# Designing a minibinder against a DUF2846 domain-containing protein

The target is a DUF2846 domain-containing protein from Pseudomonadota.

Target sequence: MESLEKSNDAKQFSPPSDGSAGLYIYRDSFVGKALKKDIWIDGKCIGESAADVFFYEEVEGGKEHKISTESEFSPNDLMLKVEAGKNYFIEQFIKLGVFVGGAGVELVEEKEGKAAVSKLDLAKKGTCSE

Starting binder sequence: SMSMAEILKIILRILSRLTDILREAYRKSSSPREKEVYRRLMERVESTVISLRRLLFAAMRREAQQ

The two are predicted to dock like this:
């Protein structure tokens, strides 16, 4: 986990750096709380999610980005075109599946996303599972 | 006829879809009472999924030995 200070700073939802868009990617806590599922942006590993955490990543504004997570059967990619200067909120949710389960990702409205992220903790970015 | 493993896989796919439906119902509801019902139902389904996965893996092991 990142420091409480860094987590609180991220929860200010300040505009991202010039030319960038901010991506808040967070995990819901309903099912699969013991499961950790990887998150990628444009093929780059962001980290392995856990219950009650979020990641923050800045990406180039004015273009389309792909947010991906682990799936058991079908791809769970989200294609999102972003504007520079805006923050976007993406929920990762667990799909129980048949064998080991997977996850999905979906865009969430700003008001809903801010409310959700404010209750969570900023995770350290890291390595993804194999 | 279908094996036990095949039947369990079908049941697990149905239960997985059920939790997806319950999640959507939860997100769309403005009623705290309804949200609590959907949350509790998802917990019950998850418990069943965990149990059925154990049965599935046992059935697959037995069938692989035949």

Every complex described here is a model, and every binding outcome is predicted rather than measured.

## Round 1: K9M/R13K/S16N/F57L

The starting binder is the first template. Its K9 touches target V98 and F99, R13 touches V98, S16 hydrogen-bonds to the G97 backbone, and F57 rests on F99. What happens when all four change?

Result: A predicted loss, so the template stays. The variant cannot be placed reliably on the target, leaving the responsible substitution unknown.

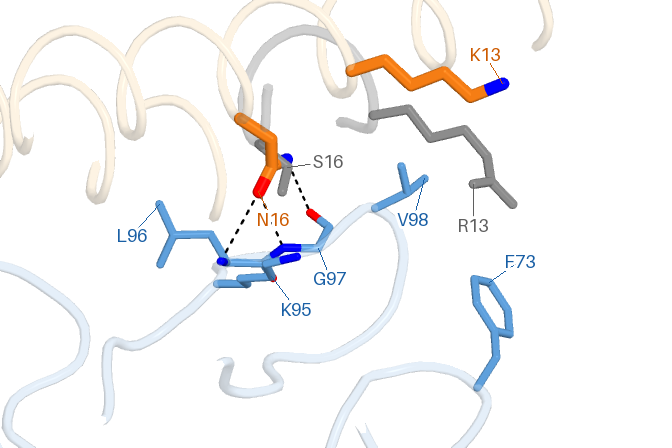
S16N and R13K near target K95, L96, G97 and V98, with old side chains gray, new ones orange and target residues blue. These views use one predicted model apiece and draw its polar contacts as dashes; a bond that most other predictions lack is treated as absent in the text.

## Round 2: K9E/E24I/E46I/M60Y

Binder K9 and M60 contact target F99, while E24 sits near the similarly charged target E106. Binder E46 lies against target V31 and L96 and hydrogen-bonds to the G32 backbone. How do these substitutions fare together?

Result: They are predicted to be very harmful, with no dependable binding arrangement. Isoleucine cannot make the side-chain hydrogen bond of E46, which may be part of the cost.

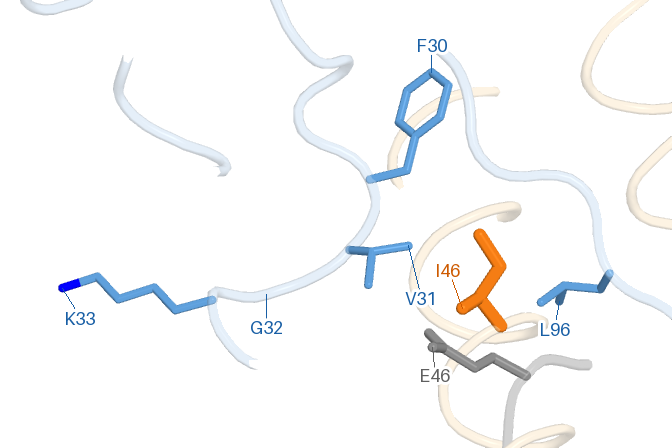
E46I beside target F30, V31, G32, K33 and L96.

## Round 3: S16K/D20E/F57L/M60L

Binder S16 sits against target G97, D20 grazes target K95, and F57 and M60 meet target F99. What comes of lengthening the first two and making the others leucine?

Result: A large predicted loss. The modeled placement is uncertain, though lysine may be too long for a site so close to the target backbone.

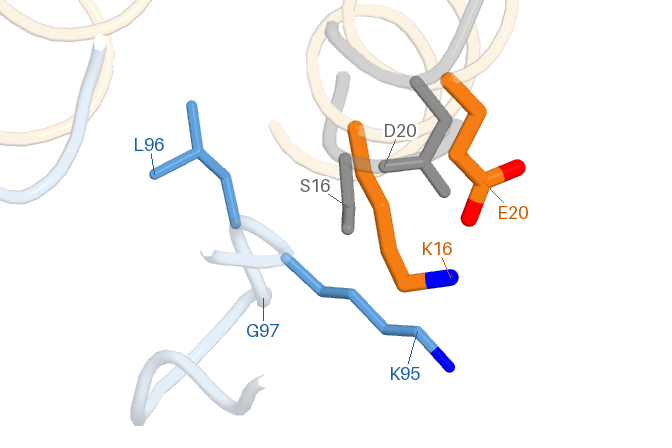
S16K and D20E with target K95, L96 and G97.

## Round 4: K9D/R27N/E46R/F57W

Binder R27 forms salt bridges with target E91, E106 and E112. Binder E46 bonds to target G32, and K9 and F57 touch target F99. How does the interface respond to rearranged charges and a larger ring?

Result: The predicted loss is large, and no trustworthy complex emerges. Removing a positive charge from beside the target's glutamates is one plausible contributor.

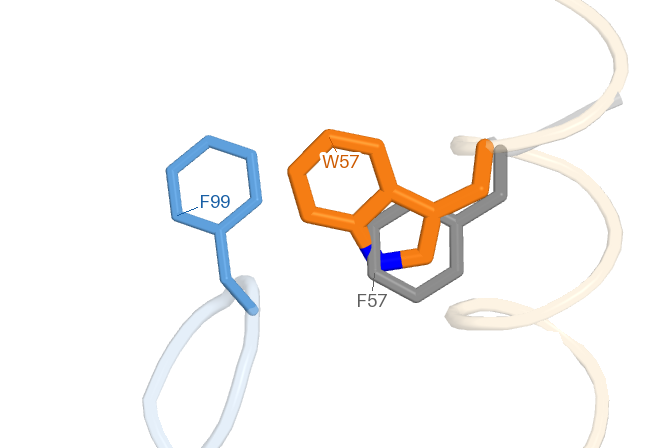
F57W beside target F99, with the variant overlaid on the template's pose.

## Round 5: T19H

T19, on the binder's first helix, leans on target L96. What does histidine do in its place?

Result: A predicted gain, and this variant becomes the template. H19 keeps the L96 contact and also reaches target V31. Its ring probably spans the space between these hydrophobic loop residues better than the short threonine does.

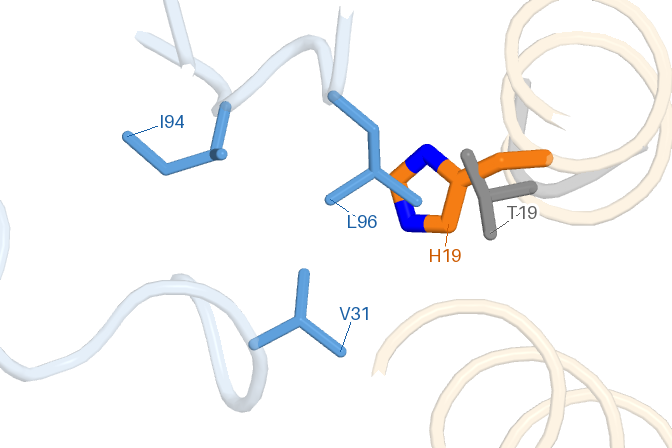
T19H among target V31, I94 and L96.

## Round 6: Y26R

The ring of binder Y26 lies against target F30. What follows from exchanging it for a flexible, charged side chain?

Result: The exchange is predicted to be very harmful and is dropped. R26 gains a salt bridge with target D28 but gives up F30. Elsewhere, binder S16 shifts from target G97 to L96, and D20 loses the salt bridge it makes to target K95 in the template. The new charge pair seems a poor replacement for aromatic packing.

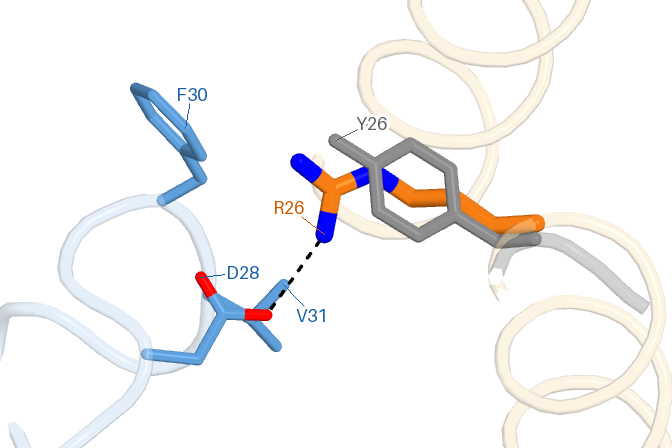
Y26R with target D28, F30 and V31.

## Round 7: R27K/V45T/R54P

In the current template, R27 pairs with target E91 and E112. On the second helix, V45 only brushes target L96, and R54 has no lasting contact. How does this set, including a proline within a helix, turn out?

Result: It is predicted to be helpful, and all three substitutions enter the template. K27 pairs with target E106 as well as E91 and E112, and binder M60 regains contact with target F99. Lysine may fit this acidic patch better, but its effect is not isolated. The contacts do not explain why proline, usually disruptive in helices, is tolerated.

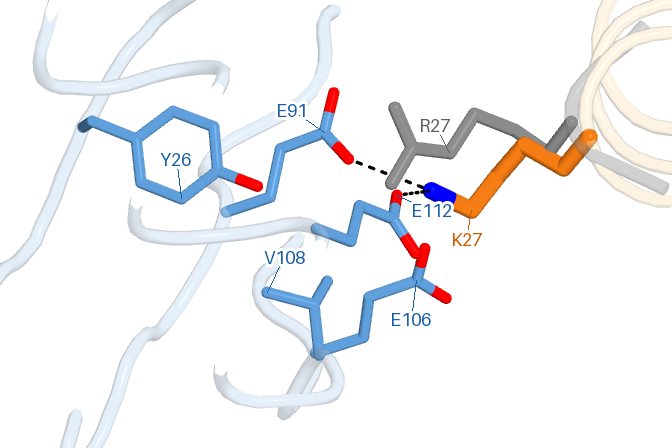
R27K near target E91, E106, V108 and E112.

## Round 8: R53L

Binder R53 hydrogen-bonds to the backbone of target L96, G97, V98 and F99, and lies against F99 and V100. How does leucine suit this hydrophobic loop?

Result: A large loss is predicted, and the binder has no reliable placement. Leucine's side chain cannot donate hydrogen bonds, suggesting that the loop needs a partner for its backbone as well as its greasy side chains.

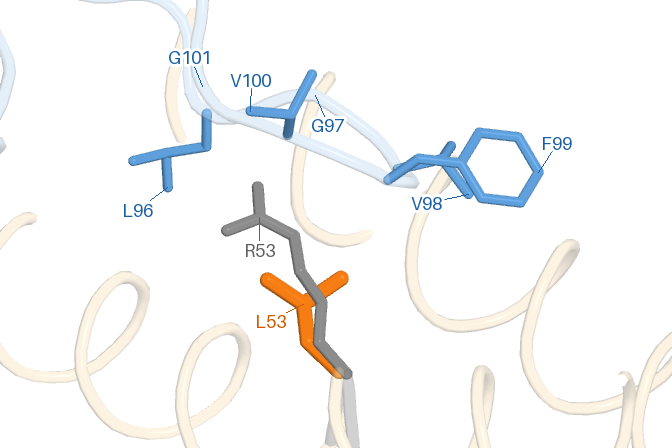
R53L beside target L96 through G101, with the variant superimposed on the template's pose.

## Round 9: R13A/R39K/E43I/R44A

Binder R13 contacts target V98, R39 contacts target F30, and E43 skims F30 and V31. Binder R44 has no steady partner on the target. What is the effect of removing three charged side chains and shortening another?

Result: The combination brings a predicted gain and becomes the template. K39 still meets F30, while A13 and I43 only graze V98 and V31, respectively. These contacts offer no clear explanation for the gain.

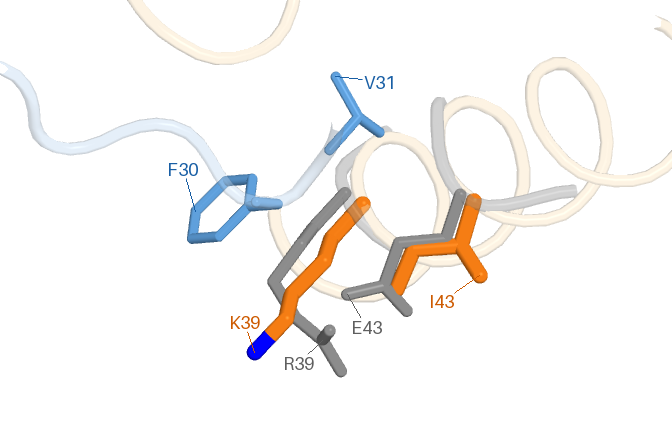
R39K and E43I beside target F30 and V31.

## Round 10: R17A/I21T/S51A

None of binder R17, I21 and S51 consistently touches the target. Does making them smaller matter?

Result: Predicted binding is about the same, and the template is retained. The replacements also stay clear of the target, which probably makes them harmless.

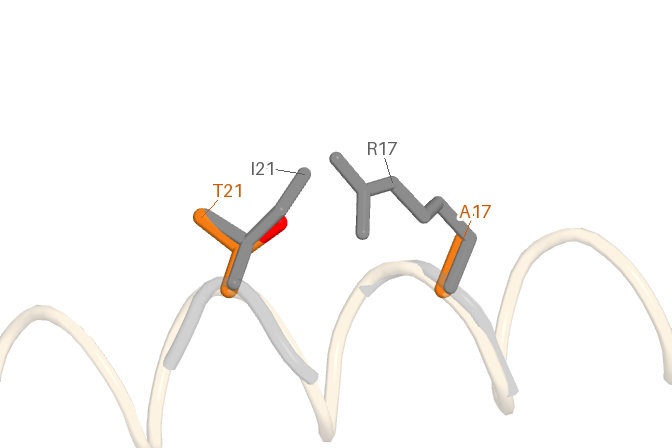
R17A and I21T, with no target residue near enough to draw.

## Round 11: H19T/E24F/E46D/R53H

Binder H19 and E46 both contact target V31 and L96, E24 lies near target E106, and R53 grips the target backbone from L96 to F99. What if threonine returns at 19 alongside three other substitutions?

Result: A large predicted loss, despite removal of the like-charge pairing at 24. D46 keeps the contacts of E46, but T19 loses V31, and H53 loses the L96 hydrogen bond and the contact with target V100. Binder S16 and D20 also let go of target G97 and K95. Shorter reach at 19 and 53 may contribute.

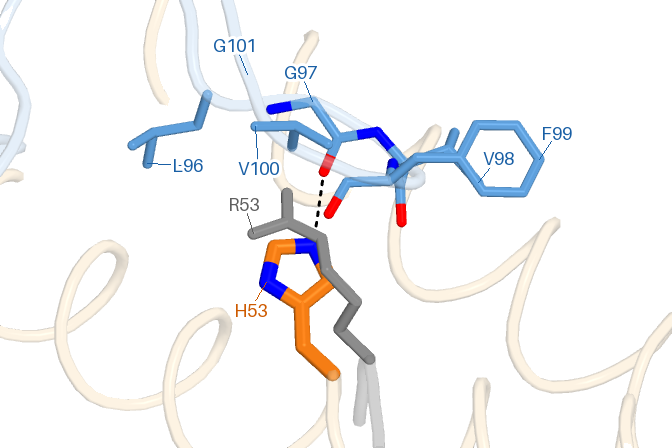
R53H against target L96 through G101.

## Round 12: H19F/D20E/L56N

Binder H19 spans target V31 and L96, D20 pairs with target K95, and L56 presses against target F99. Where do phenylalanine, glutamate and asparagine lead?

Result: Together they are predicted to be very harmful. F19 and E20 preserve their predecessors' contacts, but N56 only skims V98 and F99, and binder R53 loses its hydrogen bonds to those target residues. The polar asparagine is a reasonable suspect, though it is not tested alone.

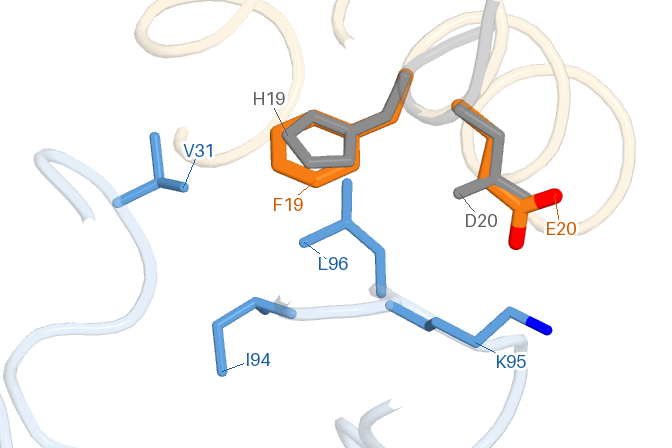
H19F and D20E with target V31, I94, K95 and L96.

## Round 13: R23K/K27R/L56R

Binder R23 rests on target F93 and shares target E91 and E106 with K27, while L56 contacts target F99. What happens when the basic residues trade places and 56 becomes charged?

Result: The predicted loss is large, with no dependable model of the complex. Either a charge beside F99 or altered geometry at the acidic patch could be responsible.

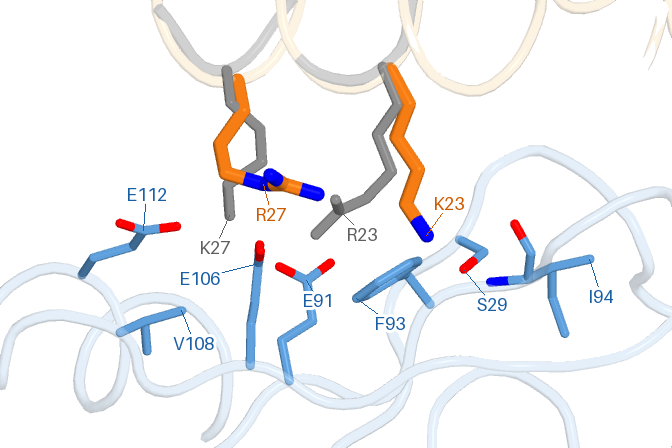
R23K and K27R near target E91, F93, E106 and E112, with the variant overlaid on the template's pose.

## Round 14: E34D

Binder E34 makes no persistent contact with the target. What does a shorter acid change?

Result: It is predicted to be harmless but offers no clear gain, so E34 stays. D34 keeps the charge and likewise has no target partner, which probably explains the tie.

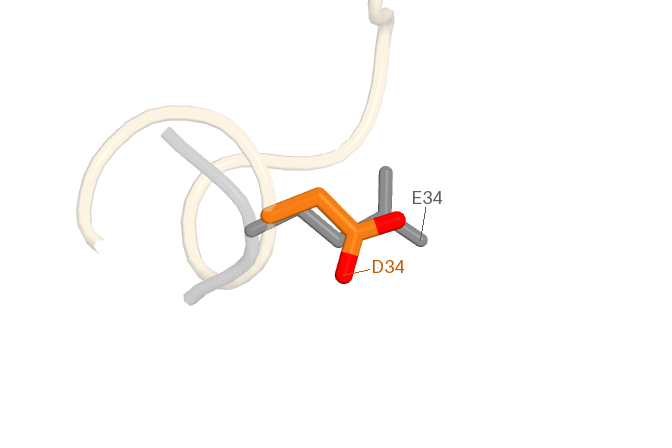
E34D, with no target residue close enough to show.

## Round 15: L12F/R53D/L56V

Binder L12 and L56 touch target V98 and F99, respectively, and R53 bonds to that loop's backbone. How do resized hydrophobic residues and a charge reversal fare?

Result: A large predicted loss, with the binder's position unresolved. Aspartate is short and would be expected to repel backbone carbonyl oxygens, although the other substitutions may also matter.

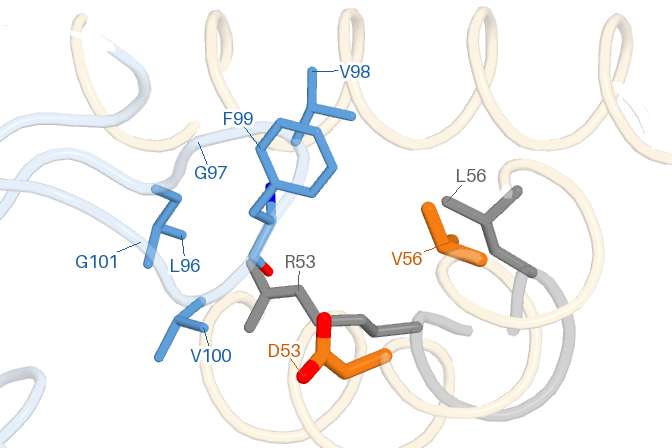
R53D and L56V beside target L96 through G101.

## Round 16: K9V/R53I/M60F

Binder K9 meets target V98 and F99, M60 meets F99, and R53 holds the surrounding target backbone. What if all three positions carry hydrophobic replacements?

Result: This is predicted to be very harmful, and the template stands. No reliable arrangement is found. As with leucine at 53, missing hydrogen bonds are a likely cause.

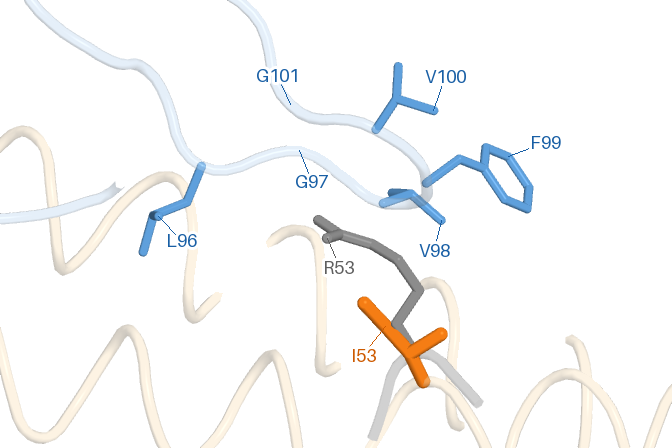
R53I alongside target L96 through G101.

## The final design

The best design is the template from round 9, carrying R13A/T19H/R27K/R39K/E43I/R44A/V45T/R54P. It shows a large predicted gain over the start, and its interface is modeled with confidence.

Final binder sequence: SMSMAEILKIILAILSRLHDILREAYKKSSSPREKEVYKRLMIATESTVISLRPLLFAAMRREAQQ

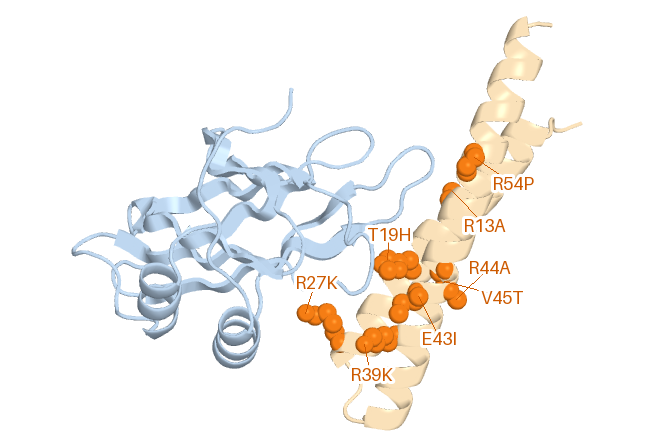
The final complex, with the target pale blue, the binder pale orange and side chains that differ from the start as orange spheres.

## What this target wants from a binder

The predictions favor a binder that engages both the backbone and the side chains of the target's L96 to V100 loop. Binder R53 and the small S16 supply hydrogen bonds, while K9, L12, V49, L56, F57 and M60 cover target L96, V98 and F99. Every variant replacing R53 shows a large predicted loss. The case for a small polar residue at 16 and leucine at 56 rests on combined substitutions.

Around target F30 and V31, the models favor aromatic Y26 and the ring of H19, each supported by a single substitution. Binder K39 and M42 add packing, and E46 bonds to the target's G32 backbone. Complementary charges complete the modeled interface, with binder R23 and K27 facing the target's glutamates and D20 facing target K95.

The predictions argue against trading the hydrogen bonds of R53 for hydrophobic bulk, exchanging the Y26 ring for a charge, and, less certainly, making position 56 polar.